An antibody binding this site on glutaredoxin from Thermaceae has to satisfy two kinds of chemistry at once. Aliphatic side chains offer surface to bury, but they lie among charged groups, polar side chains and exposed loop backbone, which are costly to strip of water without supplying a partner.

Target sequence: MIRVYGLTGCGPCEVVKLFLKQKNLPFEFLDVQESPEARQKVLEMVGTLTAGVVLEVNGEPIALSGVSIPKLEAWYQEYLRRWRT

Starting Fv: VH: QVQLVQSGGGVVQPRRSLRLSCAASGFTFSKYPMHWVRQAPGKGLEWVAVINKRGSKKYYADSVKGRFTVSRDNSKNTLYLQMNSLRAEDTSVYYCARDQFRSTSSGFVYIGLDTWGQGTLVTVSS VL: QPVLTQPPSASGSPGQRVTISCSGSSSNIGSNEVNWYQQLPGTAPKLLIYSNNKRPSGVPDRFSGSKSGTSASLAISGLQSEDEAVYYCAAEDSGRSRDWVFGGGTKLTVL

Backbone model:
Amino acid sequence: MIRVYGLTGCGPCEVVKLFLKQKNLPFEFLDVQESPEARQKVLEMVGTLTAGVVLEVNGEPIALSGVSIPKLEAWYQEYLRRWRT
Amino acid sequence: QVQLVQSGGGVVQPRRSLRLSCAASGFTFSKYPMHWVRQAPGKGLEWVAVINKRGSKKYYADSVKGRFTVSRDNSKNTLYLQMNSLRAEDTSVYYCARDQFRSTSSGFVYIGLDTWGQGTLVTVSS
Amino acid sequence: QPVLTQPPSASGSPGQRVTISCSGSSSNIGSNEVNWYQQLPGTAPKLLIYSNNKRPSGVPDRFSGSKSGTSASLAISGLQSEDEAVYYCAAEDSGRSRDWVFGGGTKLTVL
């Protein structure tokens, strides 16, 4: 299960969601403004609420310091290596 | 221009009720959680309540739990605080405040209580 | 009683630098980001610092914040007479049902 922690309507967040859809990867989007639980998770995983979009797979997070197709492709190759057969 | 305009205060006797209003303009009210914060005369700030953007989740300070109800009407861009069973220690200026996250070029940033209403005095006097 | 501890007063002369301390615990300042609010007499609090050390648009850079462990500090350089106000530190508290906790406020006097 892929979880995406971000803010509804933020540009980088929309790029990540589109990328995952294009790769046919199901995900859950968790909005830090709507969900106190999502807010707390970002604090636990990253240590700050000034963050890039957070991608979590099976409890393992990565915060993106900016969103670009090369960064997302790099994440995707690591995702395939670790969690796909 | 982001603005919160408050109304509904006054002088009431103990054990009576009062409803405060906080009217929002200049932003999409229905996208934001809202808070109430109060300040007793000559004292500091005390958080009172929060309501999520849809109004489905509400949390209260222990000092008001069971007596106060926060609510919102997103069609009227208005936040409310229903105060029942009022006590002398509830005498305060009551502020509404917006809970703000902002988008950045790399993600988001939490700003917290960024915009406050002008305050409404509630005096509970026997 | 306030959850966060601040000195009740501070003072300085115009042009000087003043610092205001704020002490909390692991469940608030230790685990969460710190905001500072300025309250001028008869007015609502105004956000001065958020996310420990960031300034909203319109707040001059002579206001700065920092956080270390369970403590935070507000510094005001180039002190001006209009800085005379009460200053509050604030943070969310992860170990309580309350969303925000505040300091007791520091009344700054410009001499």
């Amino acid at each position: 299960m892929i979880r995406v922690y971000g803010l509804t309507g933020c540009g980088p967040c929309e790029v990540v969601k589109l990328f995952l859809k294009q790769k046919n990867l199901p995900f859950e989007f968790l909005d830090v403004q709507e969900s106190p639980e999502a807010r707390q998770k970002v604090l636990e995983m990253v240590g700050t609420l000034t963050a890039g979009v957070v991608l979590e797979v099976n409890g393992e997070p990565i915060a993106l310091s900016g969103v670009s197709i090369p960064k997302l492709e790099a994440w995707y190759q690591e995702y395939l290596r670790r969690w796909r057969t | 221009q982001v603005q919160l305009v408050q109304s509904g205060g006054g002088v009431v006797q103990p054990r009576r009720s009062l409803r405060l209003s906080c009217a929002a303009s200049g932003f999409t009210f229905s996208k934001y959680p809202m808070h109430w914060v109060r300040q007793a005369p000559g004292k500091g700030l005390e958080w009172v309540a929060v309501i999520n953007k849809r109004g489905s989740k509400k949390y209260y300070a222990d000092s008001v739990k069971g007596r106060f109800t926060v609510s919102r009407d997103n069609s009227k861009n208005t936040l409310y605080l229903q105060m029942n069973s009022l006590r002398a220690e509830d005498t305060s200026v009551y502020y509404c405040a917006r809970d703000q996250f902002r988008s950045t070029s790399s993600g988001f940033v939490y700003i917290g209580l960024d915009t406050w209403g002008q305050g409404t005095l509630v005096t509970v006097s026997s | 009683q306030p959850v966060l501890t601040q000195p009740p007063s501070a003072s300085g002369s115009p042009g000087q630098r003043v610092t205001i301390s704020c002490s909390g615990s692991s469940s608030n300042i230790g685990s969460n980001e710190v905001n500072w609010y300025q309250q001028l007499p008869g007015t609502a609090p105004k956000l001065l610092i958020y996310s420990n050390n960031k300034r909203p648009s319109g707040v001059p850079d002579r206001f700065s914040g920092s956080k270390s462990g369970t403590s935070a500090s507000l510094a005001i350089s180039g002190l001006q007479s209009e800085d005379e106000a009460v200053y509050y530190c604030a943070a969310e508290d992860s170990g309580r049902s309350r969303d925000w906790v505040f300091g007791g406020g520091t009344k700054l006097t410009v001499l």

Antibody residues are marked VH or VL and numbered sequentially along each chain; unmarked residues are the target's. All structures were modelled, and computation rather than experiment decided whether a change helped, hurt or preserved binding. Each variant was built on and compared with the reference, the best design up to that point.

## Variant 1: VH F108H

VH F108, in CDR-H3, lay against G6, L7, V32, V42, L49 and A51, with a backbone hydrogen bond to A51. With histidine there, predicted affinity fell sharply. No reliable complex emerged; a smaller, polar ring probably suited this hydrophobic patch poorly.

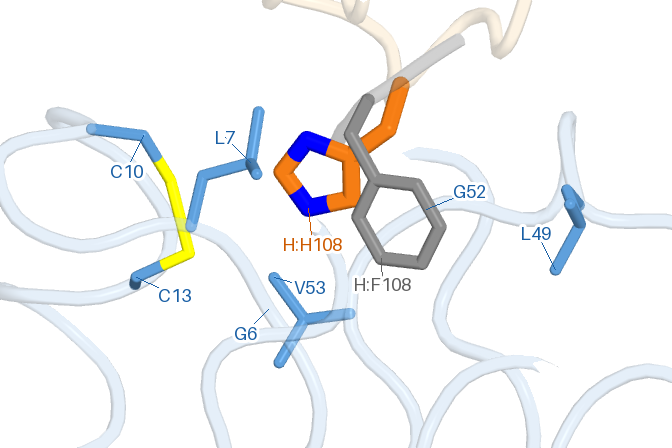
VH F108H near L7, C10 and L49, with the old side chain gray, the new one orange and target residues blue. These views use one predicted model apiece and draw its polar contacts as dashes; the text follows the consensus of the predictions, so the two can differ.

## Variant 2: VH G107P

The neighbouring VH G107 only grazed C10, P12, A51, G52 and V53. The proline variant ranked far lower. Its binding mode was uncertain, but proline's restricted backbone may have disturbed the turn that presents VH F108.

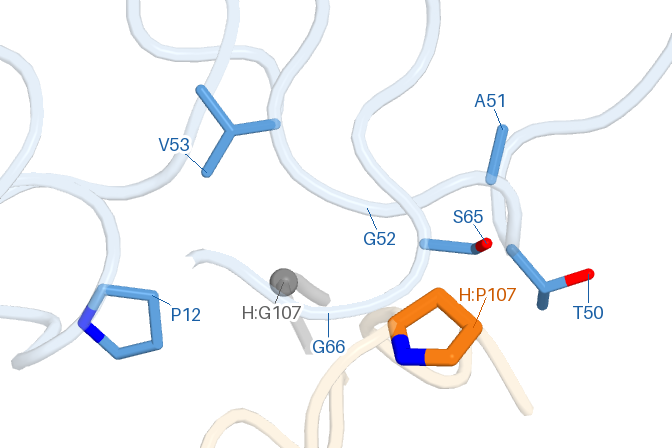
VH G107P near P12, A51, G52 and V53.

## Variant 3: VH F101Y

VH F101, also in CDR-H3, packed against L7, V32, Q33, R39 and L49. Adding a hydroxyl was predicted to be very harmful. Tyrosine hydrogen-bonded to R39 and the V32 backbone but left L49, while R39 lost its salt bridge to VH D99 and hydrogen bond to VH Y110. The new bonds apparently did not repay this disruption.

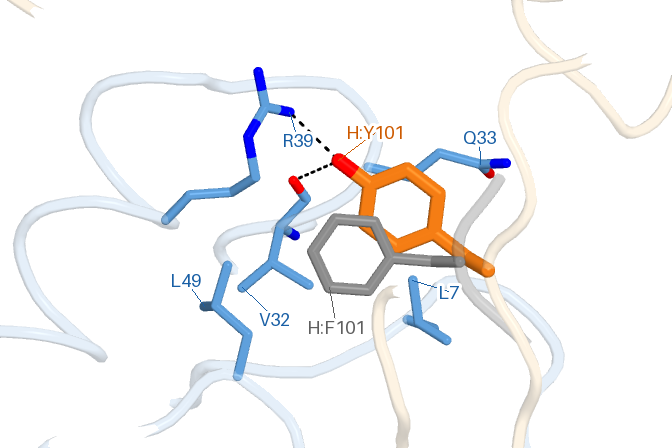
VH F101Y among L7, V32, Q33, R39 and L49.

## Variant 4: VH S103M, VL S31N, VL E33Y

VH S103 rested on C10, VL S31 brushed L43, and VL E33 hydrogen-bonded to T48 and the L49 backbone. The combination was far inferior by the score. It could not be placed confidently; losing the carboxylate's bonds is one possible cause.

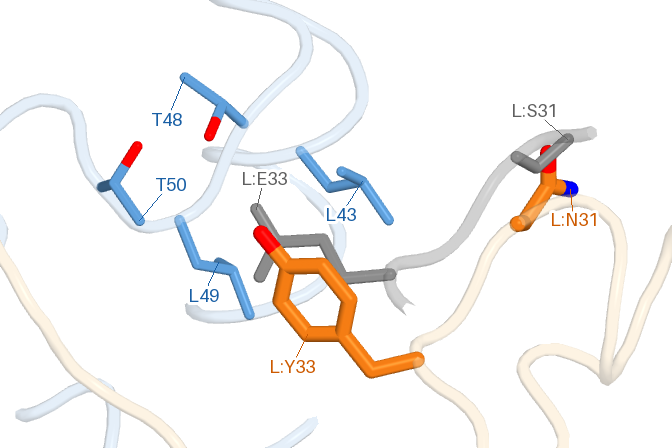
VL E33Y and VL S31N near L43, T48 and L49.

## Variant 5: VH Y32D, VL K54S

Both were peripheral, VH Y32 skimming Q33 and VL K54 skimming T50. This variant ranked higher and became the reference. The aspartate still only skimmed Q33, the serine had no stable contact, and VH Y110 lost its hydrogen bond to R39. These contacts do not explain the gain.

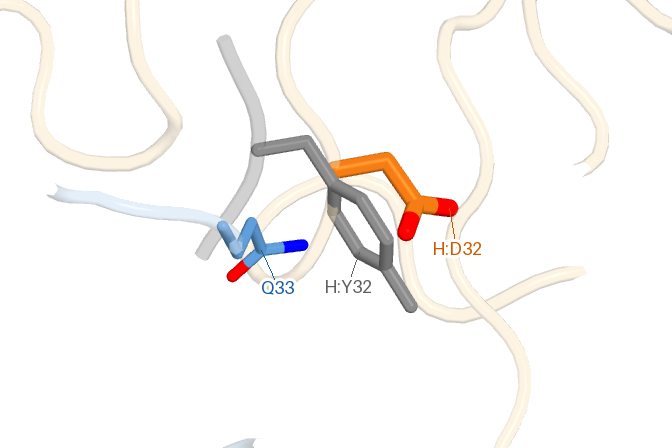
VH Y32D beside Q33.

## Variant 6: VH F101Y, VH Y110L

In the new reference, VH F101 touched L7, V32, Q33 and R39, while CDR-H3 residue VH Y110 lay on L49 and bonded to it backbone to backbone. Predicted affinity dropped steeply. No dependable structure resulted, and the earlier penalty for VH F101Y leaves the leucine's share unknown.

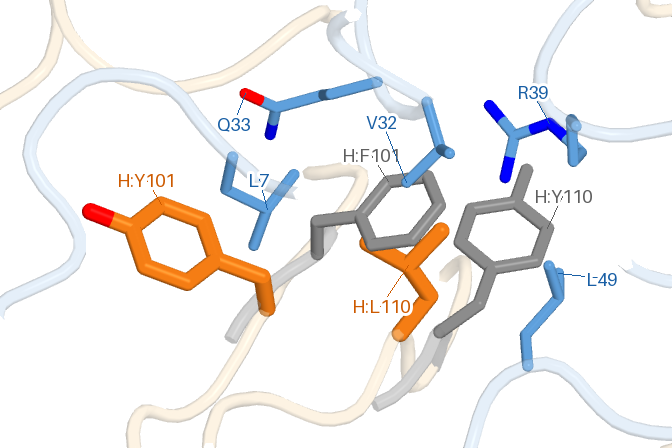
VH F101Y and VH Y110L near V32, R39 and L49.

## Variant 7: VH F101L, VH Y110F, VL S31D

The same aromatic pair, covering L7, V32, Q33, R39 and L49, was changed along with VL S31, which grazed Q40 and L43. The variant was predicted to bind far more weakly. Its pose was unresolved, but staying hydrophobic at both VH positions did not suffice in this combination.

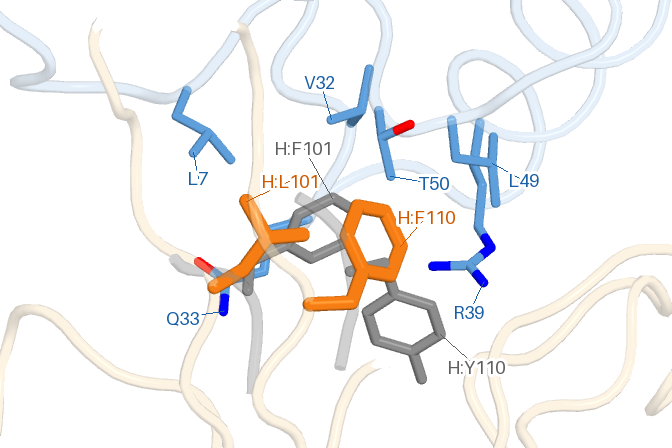
VH F101L and VH Y110F near L7, R39 and L49.

## Variant 8: VH P33G

VH P33, in CDR-H1, sat against Q33. Glycine ranked lower. It hardly reached Q33, and a new hydrogen bond from VH K57 to the E34 backbone did not compensate. Proline probably supplied both packing surface and loop stiffness.

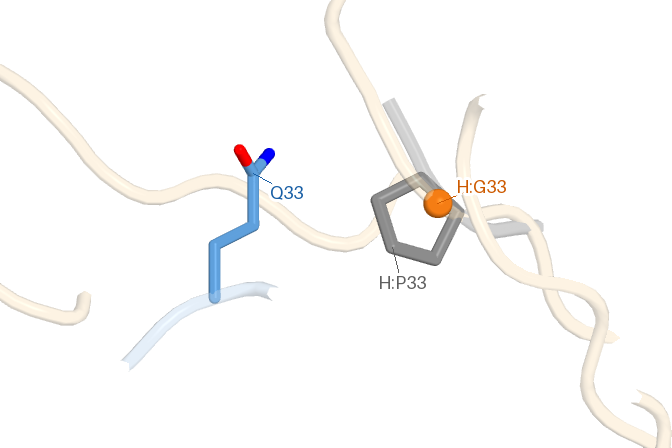
VH P33G beside Q33.

## Variant 9: VH Y110L, VL R98F

VH Y110 held L49; VL R98, in CDR-L3, hydrogen-bonded to the Q33 backbone but lay near the like-charged R39. Together the changes were predicted to be strongly harmful. Leucine only brushed R39 and L49, and phenylalanine Q33 and P36. VH F108 also traded L49 and A51, including its backbone bond, for C10 and C13, suggesting that CDR-H3 had slipped.

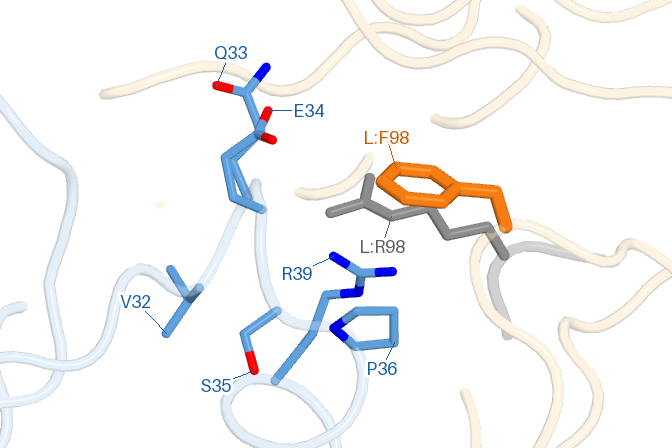
VL R98F near Q33, P36 and R39.

## Variant 10: VH D32Y, VH P33A, VL R98I

All bordered Q33: VH D32 grazed it, VH P33 packed against it, and VL R98 bonded to its backbone. The result ranked much lower. Tyrosine and alanine made only glancing contact with Q33, and isoleucine settled on P36. A looser hold on Q33 may have outweighed any relief of repulsion from R39.

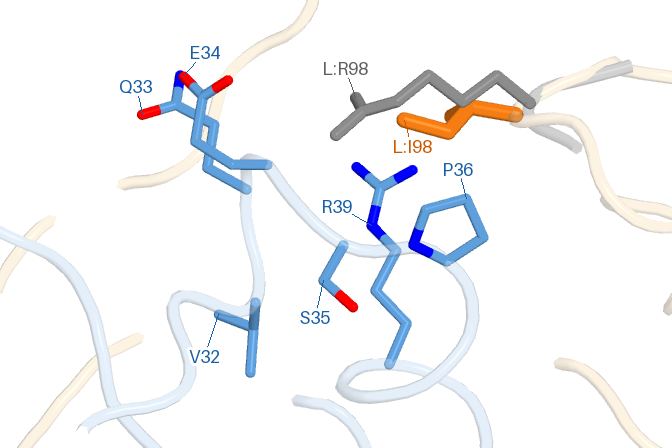
VL R98I near Q33, P36 and R39.

## Variant 11: VH F101H

Histidine replaced the ring lying against L7, V32, Q33 and R39. Predicted affinity fell a long way. It kept L7 and hydrogen-bonded to Q33 but gave up V32 and R39, while VL E33 let go of T48. As with tyrosine, polar bonding seemed a poor exchange for packing.

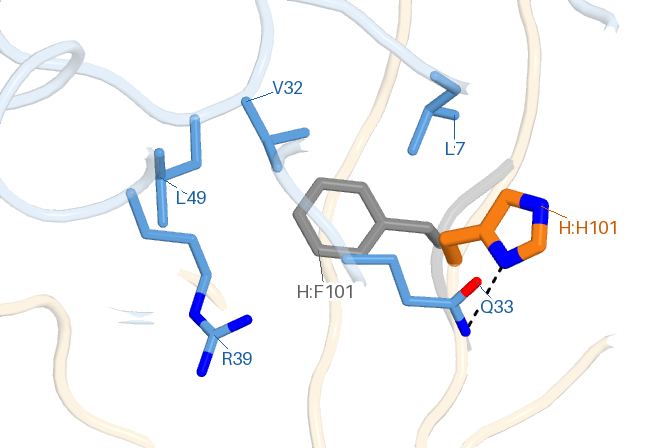
VH F101H among L7, V32, Q33 and R39.

## Variant 12: VH F101Y, VH S105E, VH F108Y

The two phenylalanines shared L7 and V32, while VH S105 just reached P12. By the score, this variant was greatly inferior. Glutamate remained marginal, VH Y101 lost R39, VH Y108 lost V42 and L49, and VH Y110 lost its backbone bond to L49. The hydroxyls may have unseated the rings, though the effect of VH F108Y was not isolated.

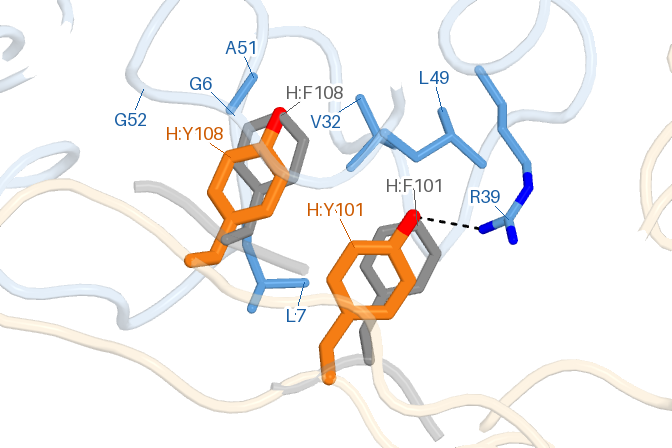
VH F108Y and VH F101Y near L7, V32, R39 and L49.

## Variant 13: VH N52T, VH F101W, VL R98A

VH N52 grazed E34, VH F101 occupied its site between L7 and R39, and VL R98 bonded to the Q33 backbone. Much weaker binding was predicted. Yet threonine hydrogen-bonded to E34, and tryptophan kept the old contacts and added L49; only alanine lost touch. Strain from the larger ring or the missing arginine bond could be responsible.

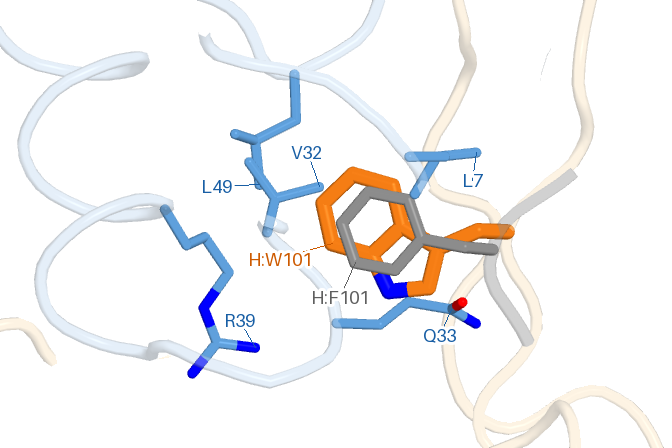
VH F101W among L7, V32, Q33, R39 and L49.

## Variant 14: VH R54A, VL S54K, VL S97A

VH R54 and VL S54 had no lasting target contact, and VL S97 skimmed P36. Predicted affinity rose, making this the reference. Neither alanine engaged the target, and the restored lysine brushed T50. The contacts offer little explanation, and no single change can take the credit.

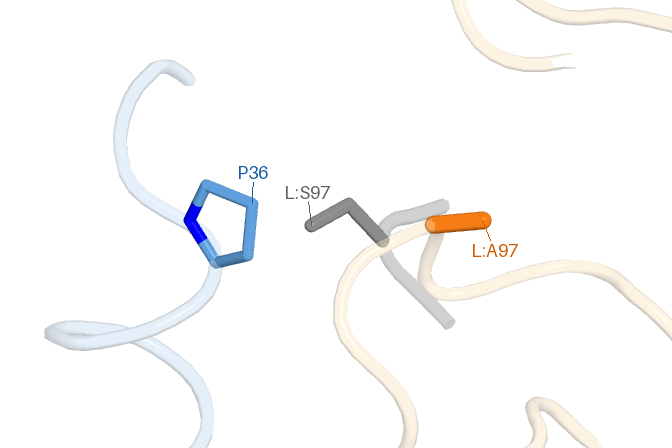
VL S97A beside P36.

## Variant 15: VL E33D

VL E33, in CDR-L1, packed against T48 and hydrogen-bonded to it and to the L49 backbone. The aspartate variant was predicted to bind more tightly and was carried forward. All those interactions survived, while VH F108 gained V42 and G52, VH Y110 gained R39, and VL R98 stopped pressing on R39. The shorter acid may have let CDR-H3 seat more closely.

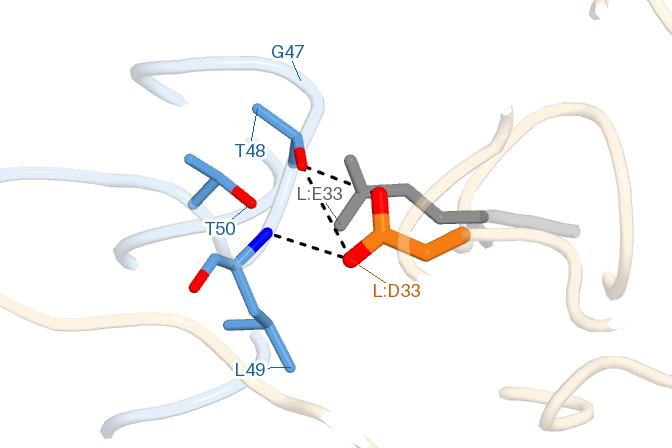
VL E33D beside G47, T48, L49 and T50.

## Variant 16: VH Y110W

VH Y110 now lay on both R39 and L49, with its backbone bond to L49. Tryptophan ranked far lower. It retained these contacts, but VH F101 lost L49 and VH F108 lost G52, so the larger ring probably crowded its neighbours.

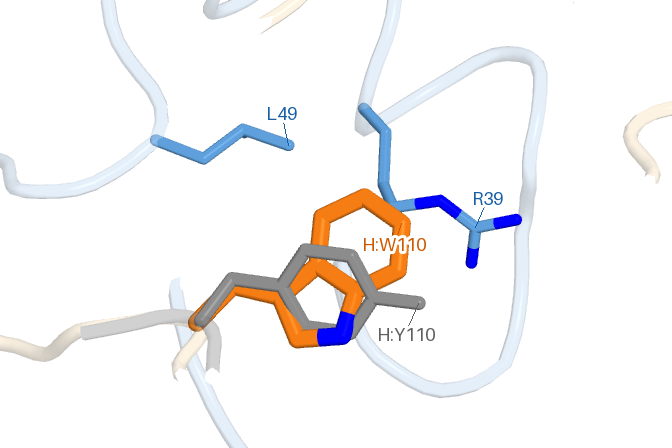
VH Y110W against R39 and L49.

## Variant 17: VH F101L, VH S103N

VH F101 spanned L7, V32, Q33, R39 and L49, and VH S103 touched C10. The pair was predicted to be severely harmful. No trustworthy complex was obtained; leucine may have underfilled the ring's site, but asparagine could also have contributed.

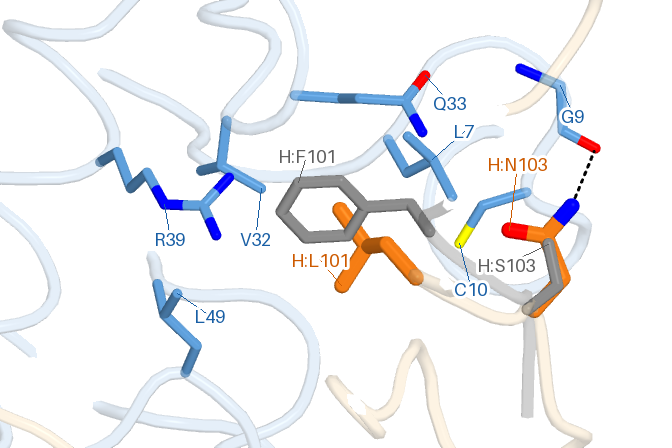
VH F101L and VH S103N near L7, C10, V32 and R39.

## What the predictions favor

Variant 15 was the best overall, ranking far above the start with a confidently modelled interface. Its net changes were VH Y32D, VH R54A, VL E33D and VL S97A.

Final Fv: VH: QVQLVQSGGGVVQPRRSLRLSCAASGFTFSKDPMHWVRQAPGKGLEWVAVINKAGSKKYYADSVKGRFTVSRDNSKNTLYLQMNSLRAEDTSVYYCARDQFRSTSSGFVYIGLDTWGQGTLVTVSS VL: QPVLTQPPSASGSPGQRVTISCSGSSSNIGSNDVNWYQQLPGTAPKLLIYSNNKRPSGVPDRFSGSKSGTSASLAISGLQSEDEAVYYCAAEDSGRARDWVFGGGTKLTVL

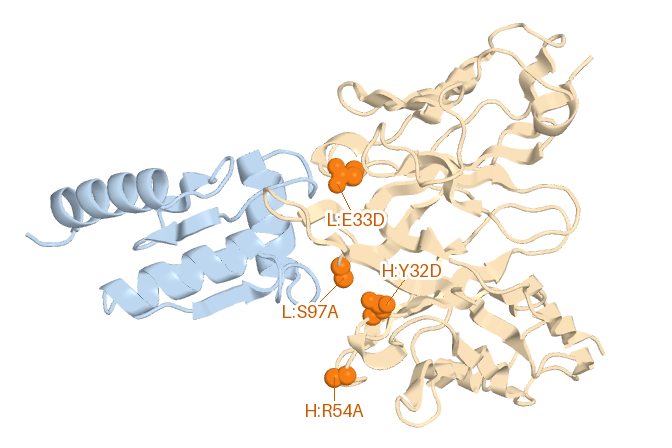
The final complex, with the target pale blue, the binder pale orange and side chains that differ from the start as orange spheres.

The predictions favor a closely fitted aromatic core: phenylalanine at VH 101 and VH 108 over L7, V32 and L49, and tyrosine at VH 110 against R39 and L49. Backbone hydrogen bonds to A51 and L49 secure this loop in the models, with glycine retained at VH 107.

Around that core, they favor a short acid at VL 33 for T48 and the L49 backbone, and proline at VH 33 against Q33. The salt bridge from VL E92 to R39 persisted, though it was never tested. Every variant replacing VL R98 ranked lower, but always with other changes present.

The changes to avoid are those that make the core rings more polar or alter their size, even when they offer a new hydrogen bond, and proline at VH 107. The predicted gains all came from changes outside CDR-H3.